Researcher: The target is a DUF968 domain-containing protein, with this sequence: MKKAEREHLSRVAALGCIVCRNLGFGETPAEIHHIRIGQGVAQRADNYSSIPLCHPHHRTGGHGVAVHAGKQTWENNFGTELELLEQVNNELGVSV

The starting design is an 80-residue minibinder: SEEEEREARRTAEMIAEQMKQAADRAVREGSAAELRKFIGGLDMQMGIVEKSDFPDDLKALVRRARDRAKRRVKEALARQ

Folding the sequences together gives this model.
Amino acid sequence: MKKAEREHLSRVAALGCIVCRNLGFGETPAEIHHIRIGQGVAQRADNYSSIPLCHPHHRTGGHGVAVHAGKQTWENNFGTELELLEQVNNELGVSV
Amino acid sequence: SEEEEREARRTAEMIAEQMKQAADRAVREGSAAELRKFIGGLDMQMGIVEKSDFPDDLKALVRRARDRAKRRVKEALARQ
């Protein structure tokens, strides 16, 4: 991983869970969720297409709470992955 | 399974602790507008948990945390 990408991911994680922040919960420790862009076999993960999610909102929170437990319902509840990515990039001053 | 139940309990406890810590921060630092937004966020998160596939006893654990956090923030809001 390139140095710039490592620094970017560190800045993303430092924001705290973006879902918790939008709920008004403030800074909650976050892990990196890579958003997959493209369709089928062209789909790829990109370090610059990453959002910060706490463990419950990322993996373990159950259907509608964790993105990995039901992305469509999660997006209906909290905003789309792309909307949240735009928010993250705007806050970090990053154009992608 | 027993492993899935243990993970669900840990997750519910994390959510409850997040609500408590967020309420502590909101009461300490929040304006009236921010406190009202926080109450809305608690209710929104709890509504999502209620519709989830968590076992009922873990939903109740989170609900009690939401109620406690909401009460504390409402008391702080009333003092402003």

How does it sit on the target?

Modeller: All structures and outcomes here are computed, with each verdict resting on a predicted interface rather than an experiment. On the binder's first helix, Glu7, Thr11, Met14 and Ile15 cover the target's Pro56 and Thr60. Binder Gln18 meets target Thr28, and binder Arg25 hydrogen-bonds to the backbone of target Phe25 and Glu27.

That Phe25, in a target loop, is surrounded by binder Ala22 and, from the second helix, Phe38, Leu42 and Gln45. Binder Met44 lies against target Leu23, and binder Ile48 reaches target Gly64, Val65, Asn77 and Phe78. In a binder loop, Asp53 and Phe54 meet target His63 and Gly61.

Researcher: Call the best design so far the template. What does Met44→Ser do to it?

Modeller: Predicted binding is about the same, so the template stays. Methionine rests on target Leu23, while the short serine hardly reaches it, suggesting that this contact contributes little.

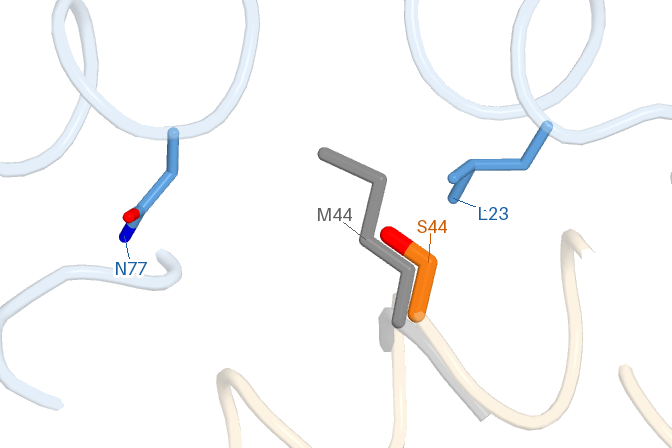
Met44→Ser beside target Leu23 and Asn77, with the old side chain gray, the new one orange and target residues blue. Dashes in these pictures mark polar contacts in a single prediction; the text follows the consensus of the predictions, so the two can differ.

Researcher: And Gln18→Tyr with Arg25→Ser?

Modeller: That gives a large predicted loss. The original residues hold the target loop at Phe25, Glu27 and Thr28. The mutant cannot be placed reliably, so its contacts are unknown, and neither change can be singled out.

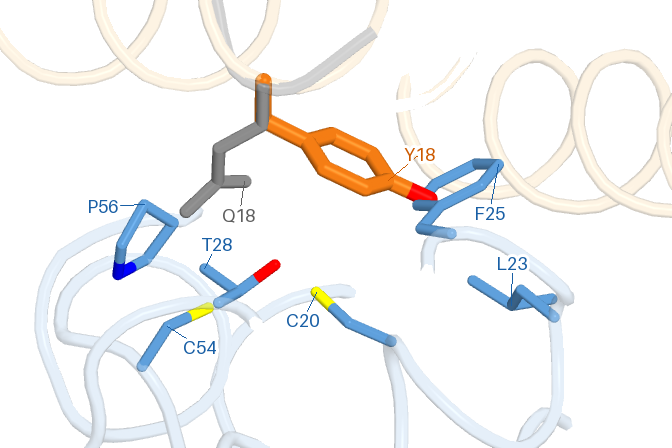
Gln18→Tyr laid onto the template's pose, near target Phe25, Thr28 and Pro56.

Researcher: What about Arg25→Tyr with Met44→Phe?

Modeller: It scores below the template. Aromatic rings replace the arginine that bonds to the target backbone and the methionine on target Leu23. Losing those hydrogen bonds may matter, but no dependable pose emerges to show it.

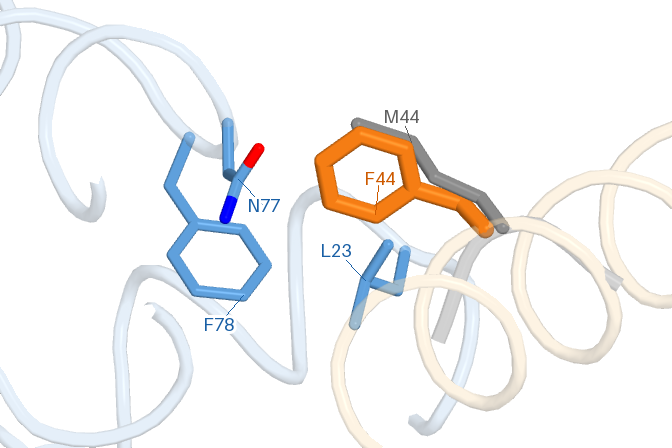
Met44→Phe overlaid on the template's pose, with target Leu23, Asn77 and Phe78.

Researcher: How do Glu7→Lys and Ala22→Met fare together?

Modeller: Predicted affinity is lower. One change reverses a charge beside target Thr60, and the other adds bulk against target Phe25. Either could be responsible, and the mutant's placement is uncertain.

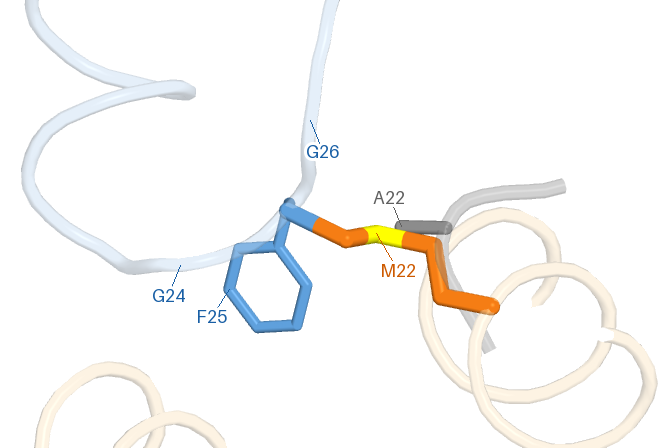
Ala22→Met beside target Gly24, Phe25 and Gly26.

Researcher: What happens with Gln45→Tyr and Phe54→Ser?

Modeller: There is a large predicted gain, and this mutant becomes the template. Tyr45 keeps glutamine's contacts with target Leu23 and Phe25 and its hydrogen bond to target His57, while adding packing against His57 and Phe78. Ser54 gives up the contact with target Gly61. Tyrosine plausibly helps by combining a broad ring with a polar tip, though the two changes are not tested apart.

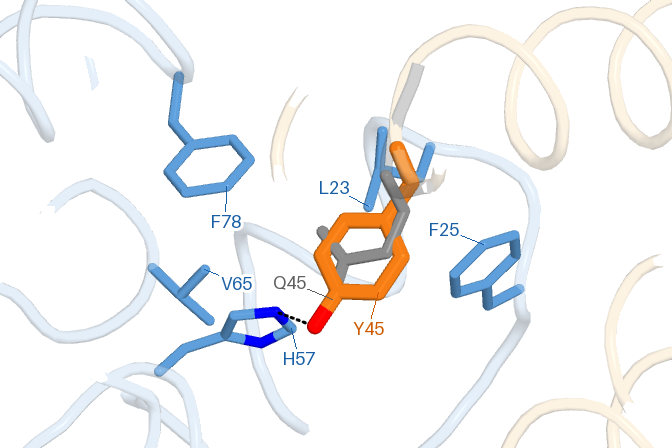
Gln45→Tyr among target Leu23, Phe25, His57, Val65 and Phe78.

Researcher: And Phe38→Gln with Asp53→Glu?

Modeller: Predicted binding is much weaker. In the template, Phe38 touches target Phe25, and Asp53 bonds to the backbone of target His63. The mutant makes the first polar and lengthens the second, but without a trustworthy pose, contacts cannot divide the blame.

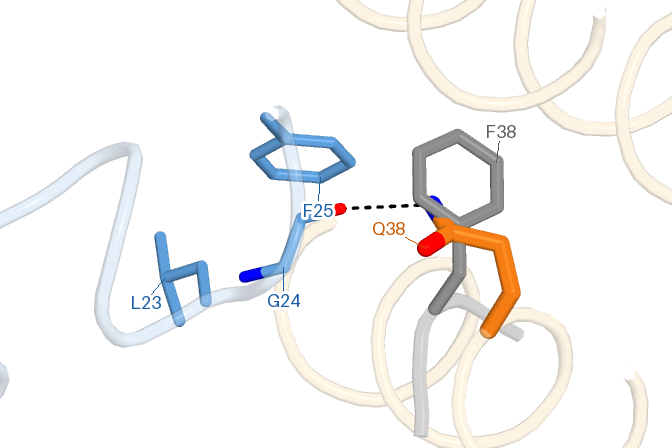
Phe38→Gln near target Leu23, Gly24 and Phe25.

Researcher: What does Ile48→Ala do?

Modeller: It is far inferior by the score. Isoleucine spans target Asn77 and Phe78, whereas alanine reaches only Asn77. Elsewhere, binder Phe38 picks up target Gly24, and binder Arg25 loses its bond to target Glu27. The likely cost is the missing hydrophobic cover on Phe78.

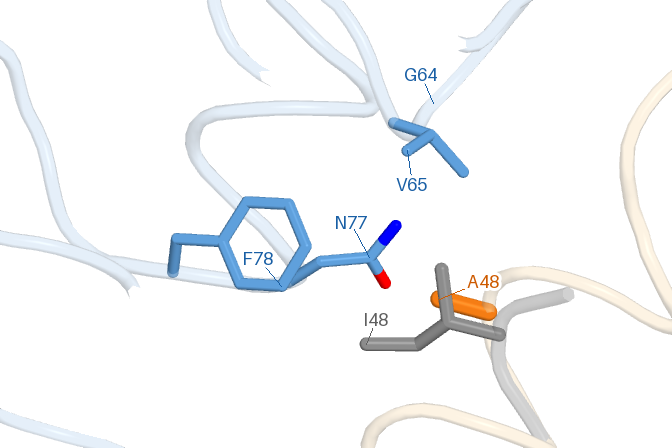
Ile48→Ala with target Gly64, Val65, Asn77 and Phe78.

Researcher: And Val27→Ile, on the first helix?

Modeller: Predicted affinity is essentially unchanged, and valine stays. Neither side chain makes lasting contact with the target, which probably explains why the extra carbon hardly matters.

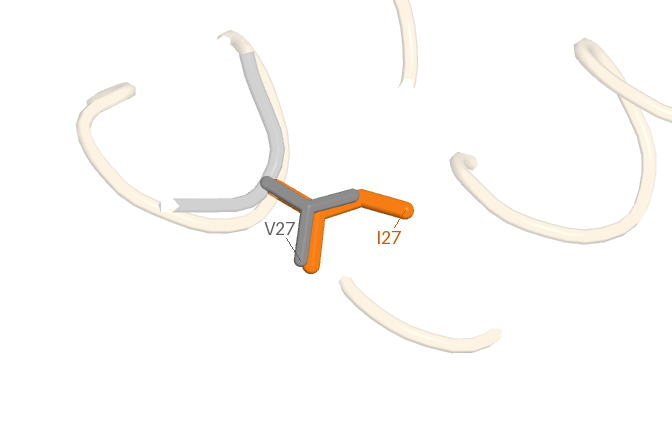
Val27→Ile, with no target residue close enough to draw.

Researcher: What about Phe38→Gln alone?

Modeller: It scores far below the template. Glutamine hydrogen-bonds to the backbone of target Gly24 but gives up the packing against target Phe25. Binder Asp53 gains packing on target His63, while binder Arg25 loses its bond to target Glu27. A new hydrogen bond apparently cannot replace nonpolar contact with that ring.

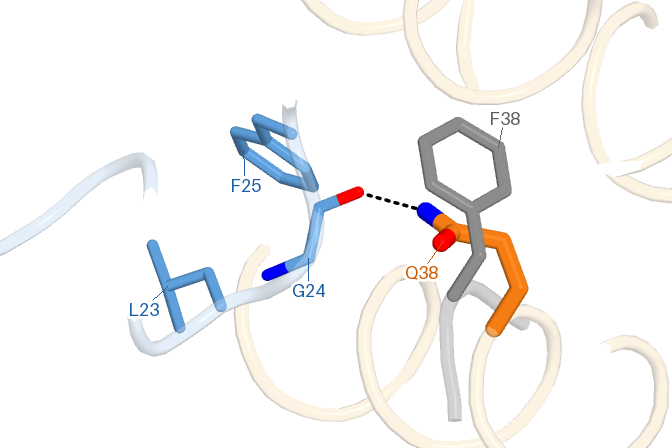
Phe38→Gln beside target Leu23, Gly24 and Phe25.

Researcher: How does Gln18→Met compare?

Modeller: It scores about level with the template and is not carried forward. Methionine keeps target Thr28 and adds Cys20, and binder Asp53 settles against target His63. However, binder Met44 leaves target Leu23, and binder Arg25 releases target Glu27. These shifts may cancel, or each may be minor.

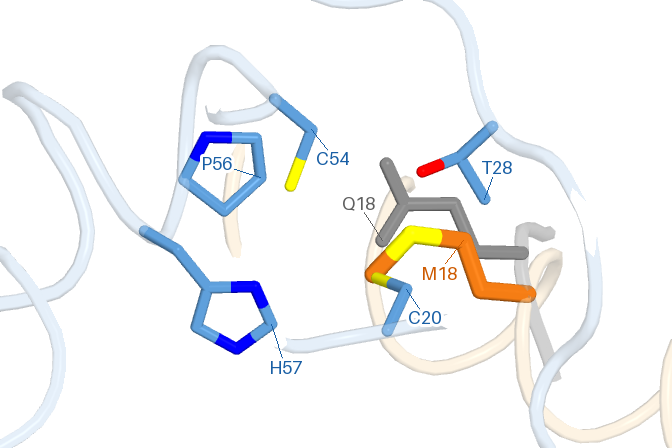
Gln18→Met near target Cys20, Thr28 and Pro56.

Researcher: And Glu7→Thr with Arg25→Asn?

Modeller: Predicted affinity is much lower. Thr7 still touches target Thr60, as glutamate does, but Asn25 loses both backbone bonds to target Phe25 and Glu27. Asparagine is probably too short to reach, although this pair does not isolate its effect.

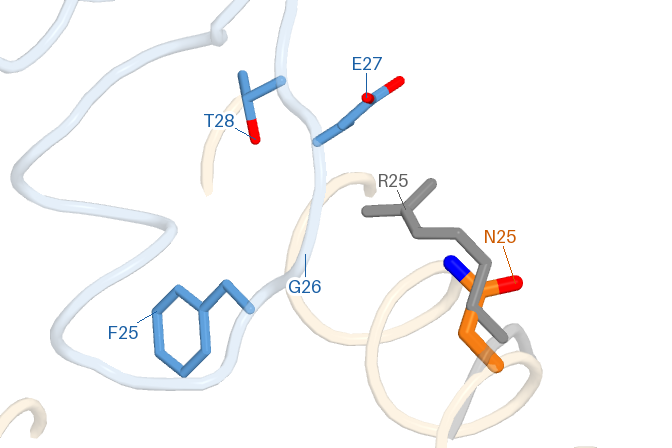
Arg25→Asn with target Phe25, Gly26, Glu27 and Thr28.

Researcher: What does Arg25→Leu do by itself?

Modeller: It brings a large predicted loss. Leucine's side chain cannot donate hydrogen bonds, and it finds no stable contact in place of those to target Phe25 and Glu27. This single change shows that the arginine matters, presumably because its long arm carries donors to the loop's backbone. Binder Phe38 gains contact with target Gly24 without making up the difference.

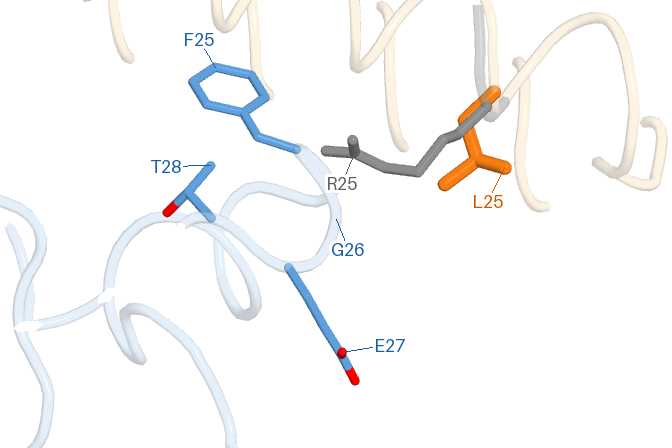
Arg25→Leu beside target Phe25, Gly26, Glu27 and Thr28.

Researcher: How about Ile48→Met with Ser54→Thr?

Modeller: The mutant is far inferior by the score, and its position on the target is unresolved. Binder Ser54 has no regular partner, while Ile48 rests on target Asn77 and Phe78. Suspicion therefore falls on swapping a branched side chain for a flexible one, but that remains an inference.

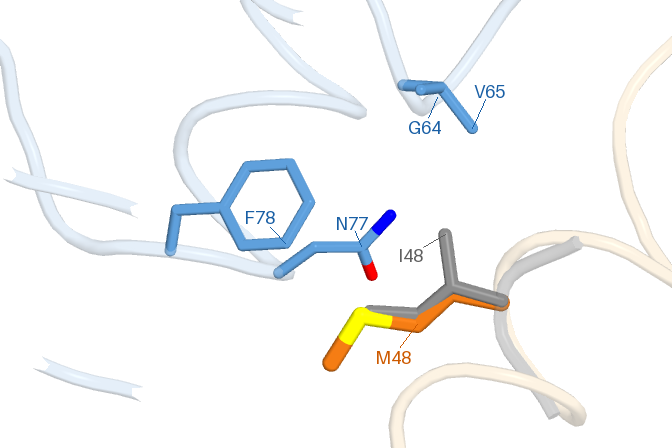
Ile48→Met near target Gly64, Val65, Asn77 and Phe78.

Researcher: And Phe38→Leu?

Modeller: Predicted binding is stronger, making this the new template. Leucine preserves the contact with target Phe25. Binder Met19 now joins it on that ring and binder Lys37 meets target Gly24, though binder Asp53 loses its bond to target His63. A smaller side chain that stays hydrophobic, unlike glutamine, may let both helices fit more closely around the loop.

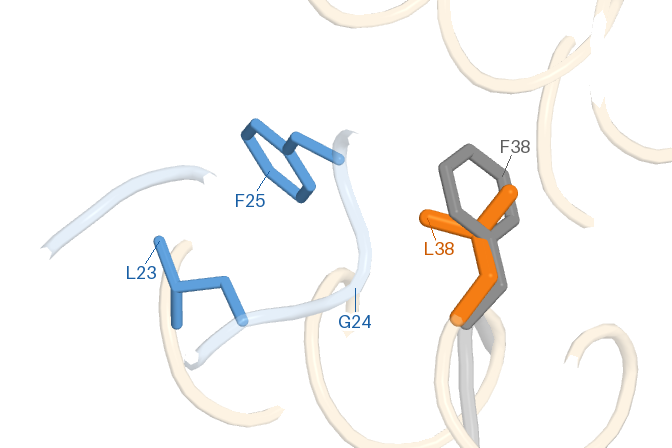
Phe38→Leu beside target Leu23, Gly24 and Phe25.

Researcher: What comes of Gln18→Met with Ala22→Leu?

Modeller: A large predicted loss. The template's residues touch target Thr28 and Phe25, respectively, but the mutant has no reliable arrangement to compare. Since Gln18→Met is neutral on the previous template, crowding by leucine is the likelier cause.

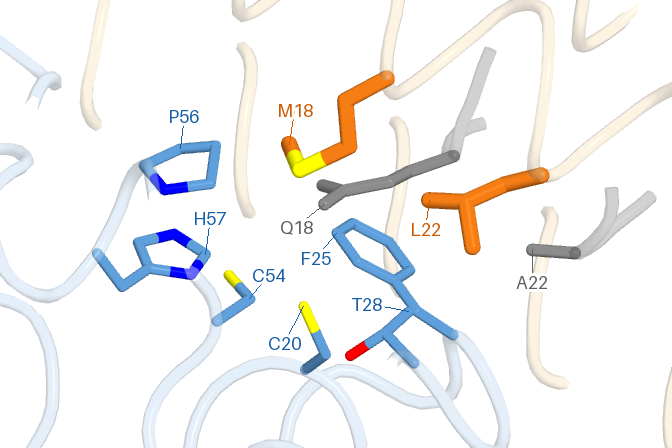
Gln18→Met and Ala22→Leu near target Cys20, Phe25, Thr28 and Pro56.

Researcher: And Gly41→Tyr, on the second helix?

Modeller: Predicted binding is far weaker. Glycine only grazes target Leu23 and Phe25. Tyrosine lies against Leu23, and binder Asp53 regains its bond to target His63, but binder Met19, Lys37 and Met44 lose target Phe25, Gly24 and Leu23, respectively. The ring seems to wedge the surfaces apart.

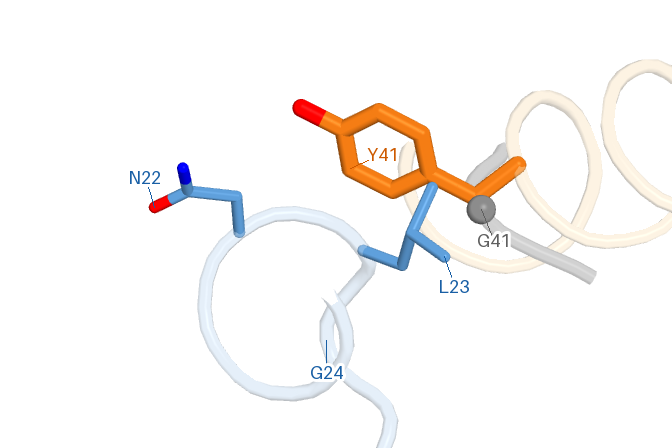
Gly41→Tyr with target Asn22, Leu23 and Gly24.

Researcher: What about Ala22→Tyr?

Modeller: It scores far below the template. Tyrosine keeps alanine's contact with target Phe25 and adds a hydrogen bond to target Thr28, while binder Asp53 bonds to target His63 again. Yet binder Met19 comes off Phe25. The contacts alone do not explain so large a drop, though bulk may disturb the fit around that ring.

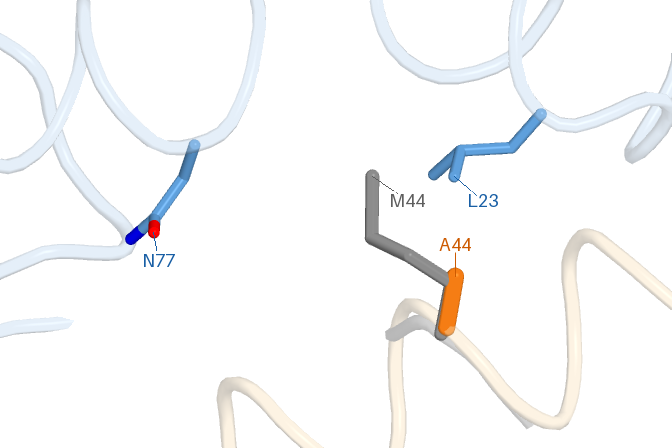
Met44→Ala beside target Leu23 and Asn77.

Researcher: And Met44→Ala with Asp53→Glu, on that same template?

Modeller: Predicted affinity is about the same, so neither change is kept. Ala44 loses the packing against target Leu23, and Glu53 has no steady partner where aspartate just brushes target His63. Both positions appear peripheral.

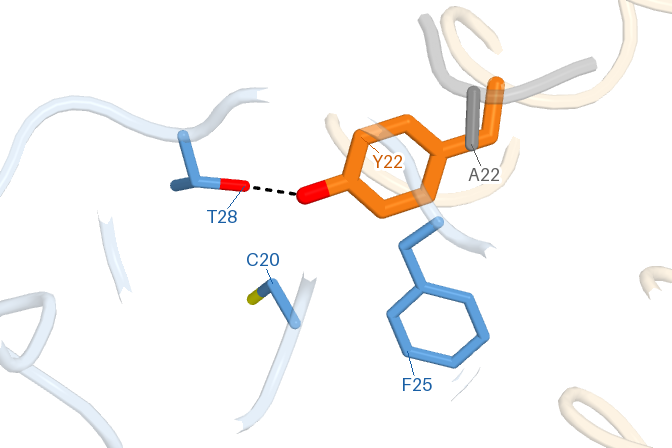
Ala22→Tyr near target Cys20, Phe25 and Thr28.

Researcher: Which design comes out best overall?

Modeller: The one carrying Phe38→Leu, Gln45→Tyr and Phe54→Ser. It scores far above the start and has a confidently predicted interface. Its sequence is: SEEEEREARRTAEMIAEQMKQAADRAVREGSAAELRKLIGGLDMYMGIVEKSDSPDDLKALVRRARDRAKRRVKEALARQ

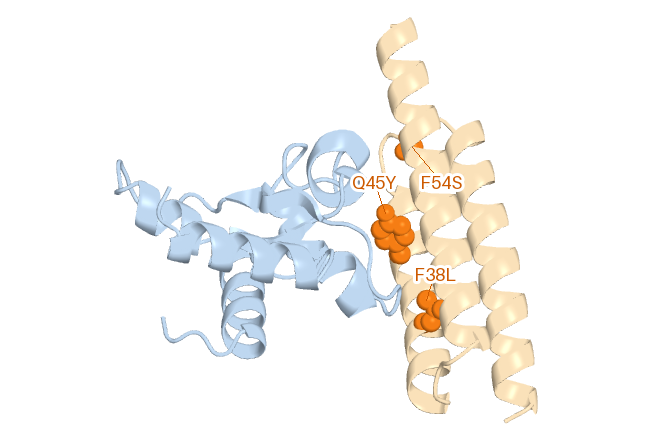
The final complex, with the target pale blue, the binder pale orange and side chains that differ from the start as orange spheres.

Researcher: What does this target want from a binder?

Modeller: The predictions favor a snug hydrophobic surround for target Phe25, built from binder Met19, Ala22, Leu38, Leu42 and Tyr45. At binder position 38, leucine is preferred to phenylalanine, and both to glutamine. They also favor arginine at 25 to reach the target loop's backbone, and isoleucine at 48 to cover target Phe78. Tyrosine at 45, introduced together with serine at 54, offers both packing and a hydrogen bond to target His57.

Binder positions 27 and 44 tolerate some change. The things to avoid are bulk at 22 or 41, replacing Arg25, trimming Ile48, and trading nonpolar contact with target Phe25 for a hydrogen bond.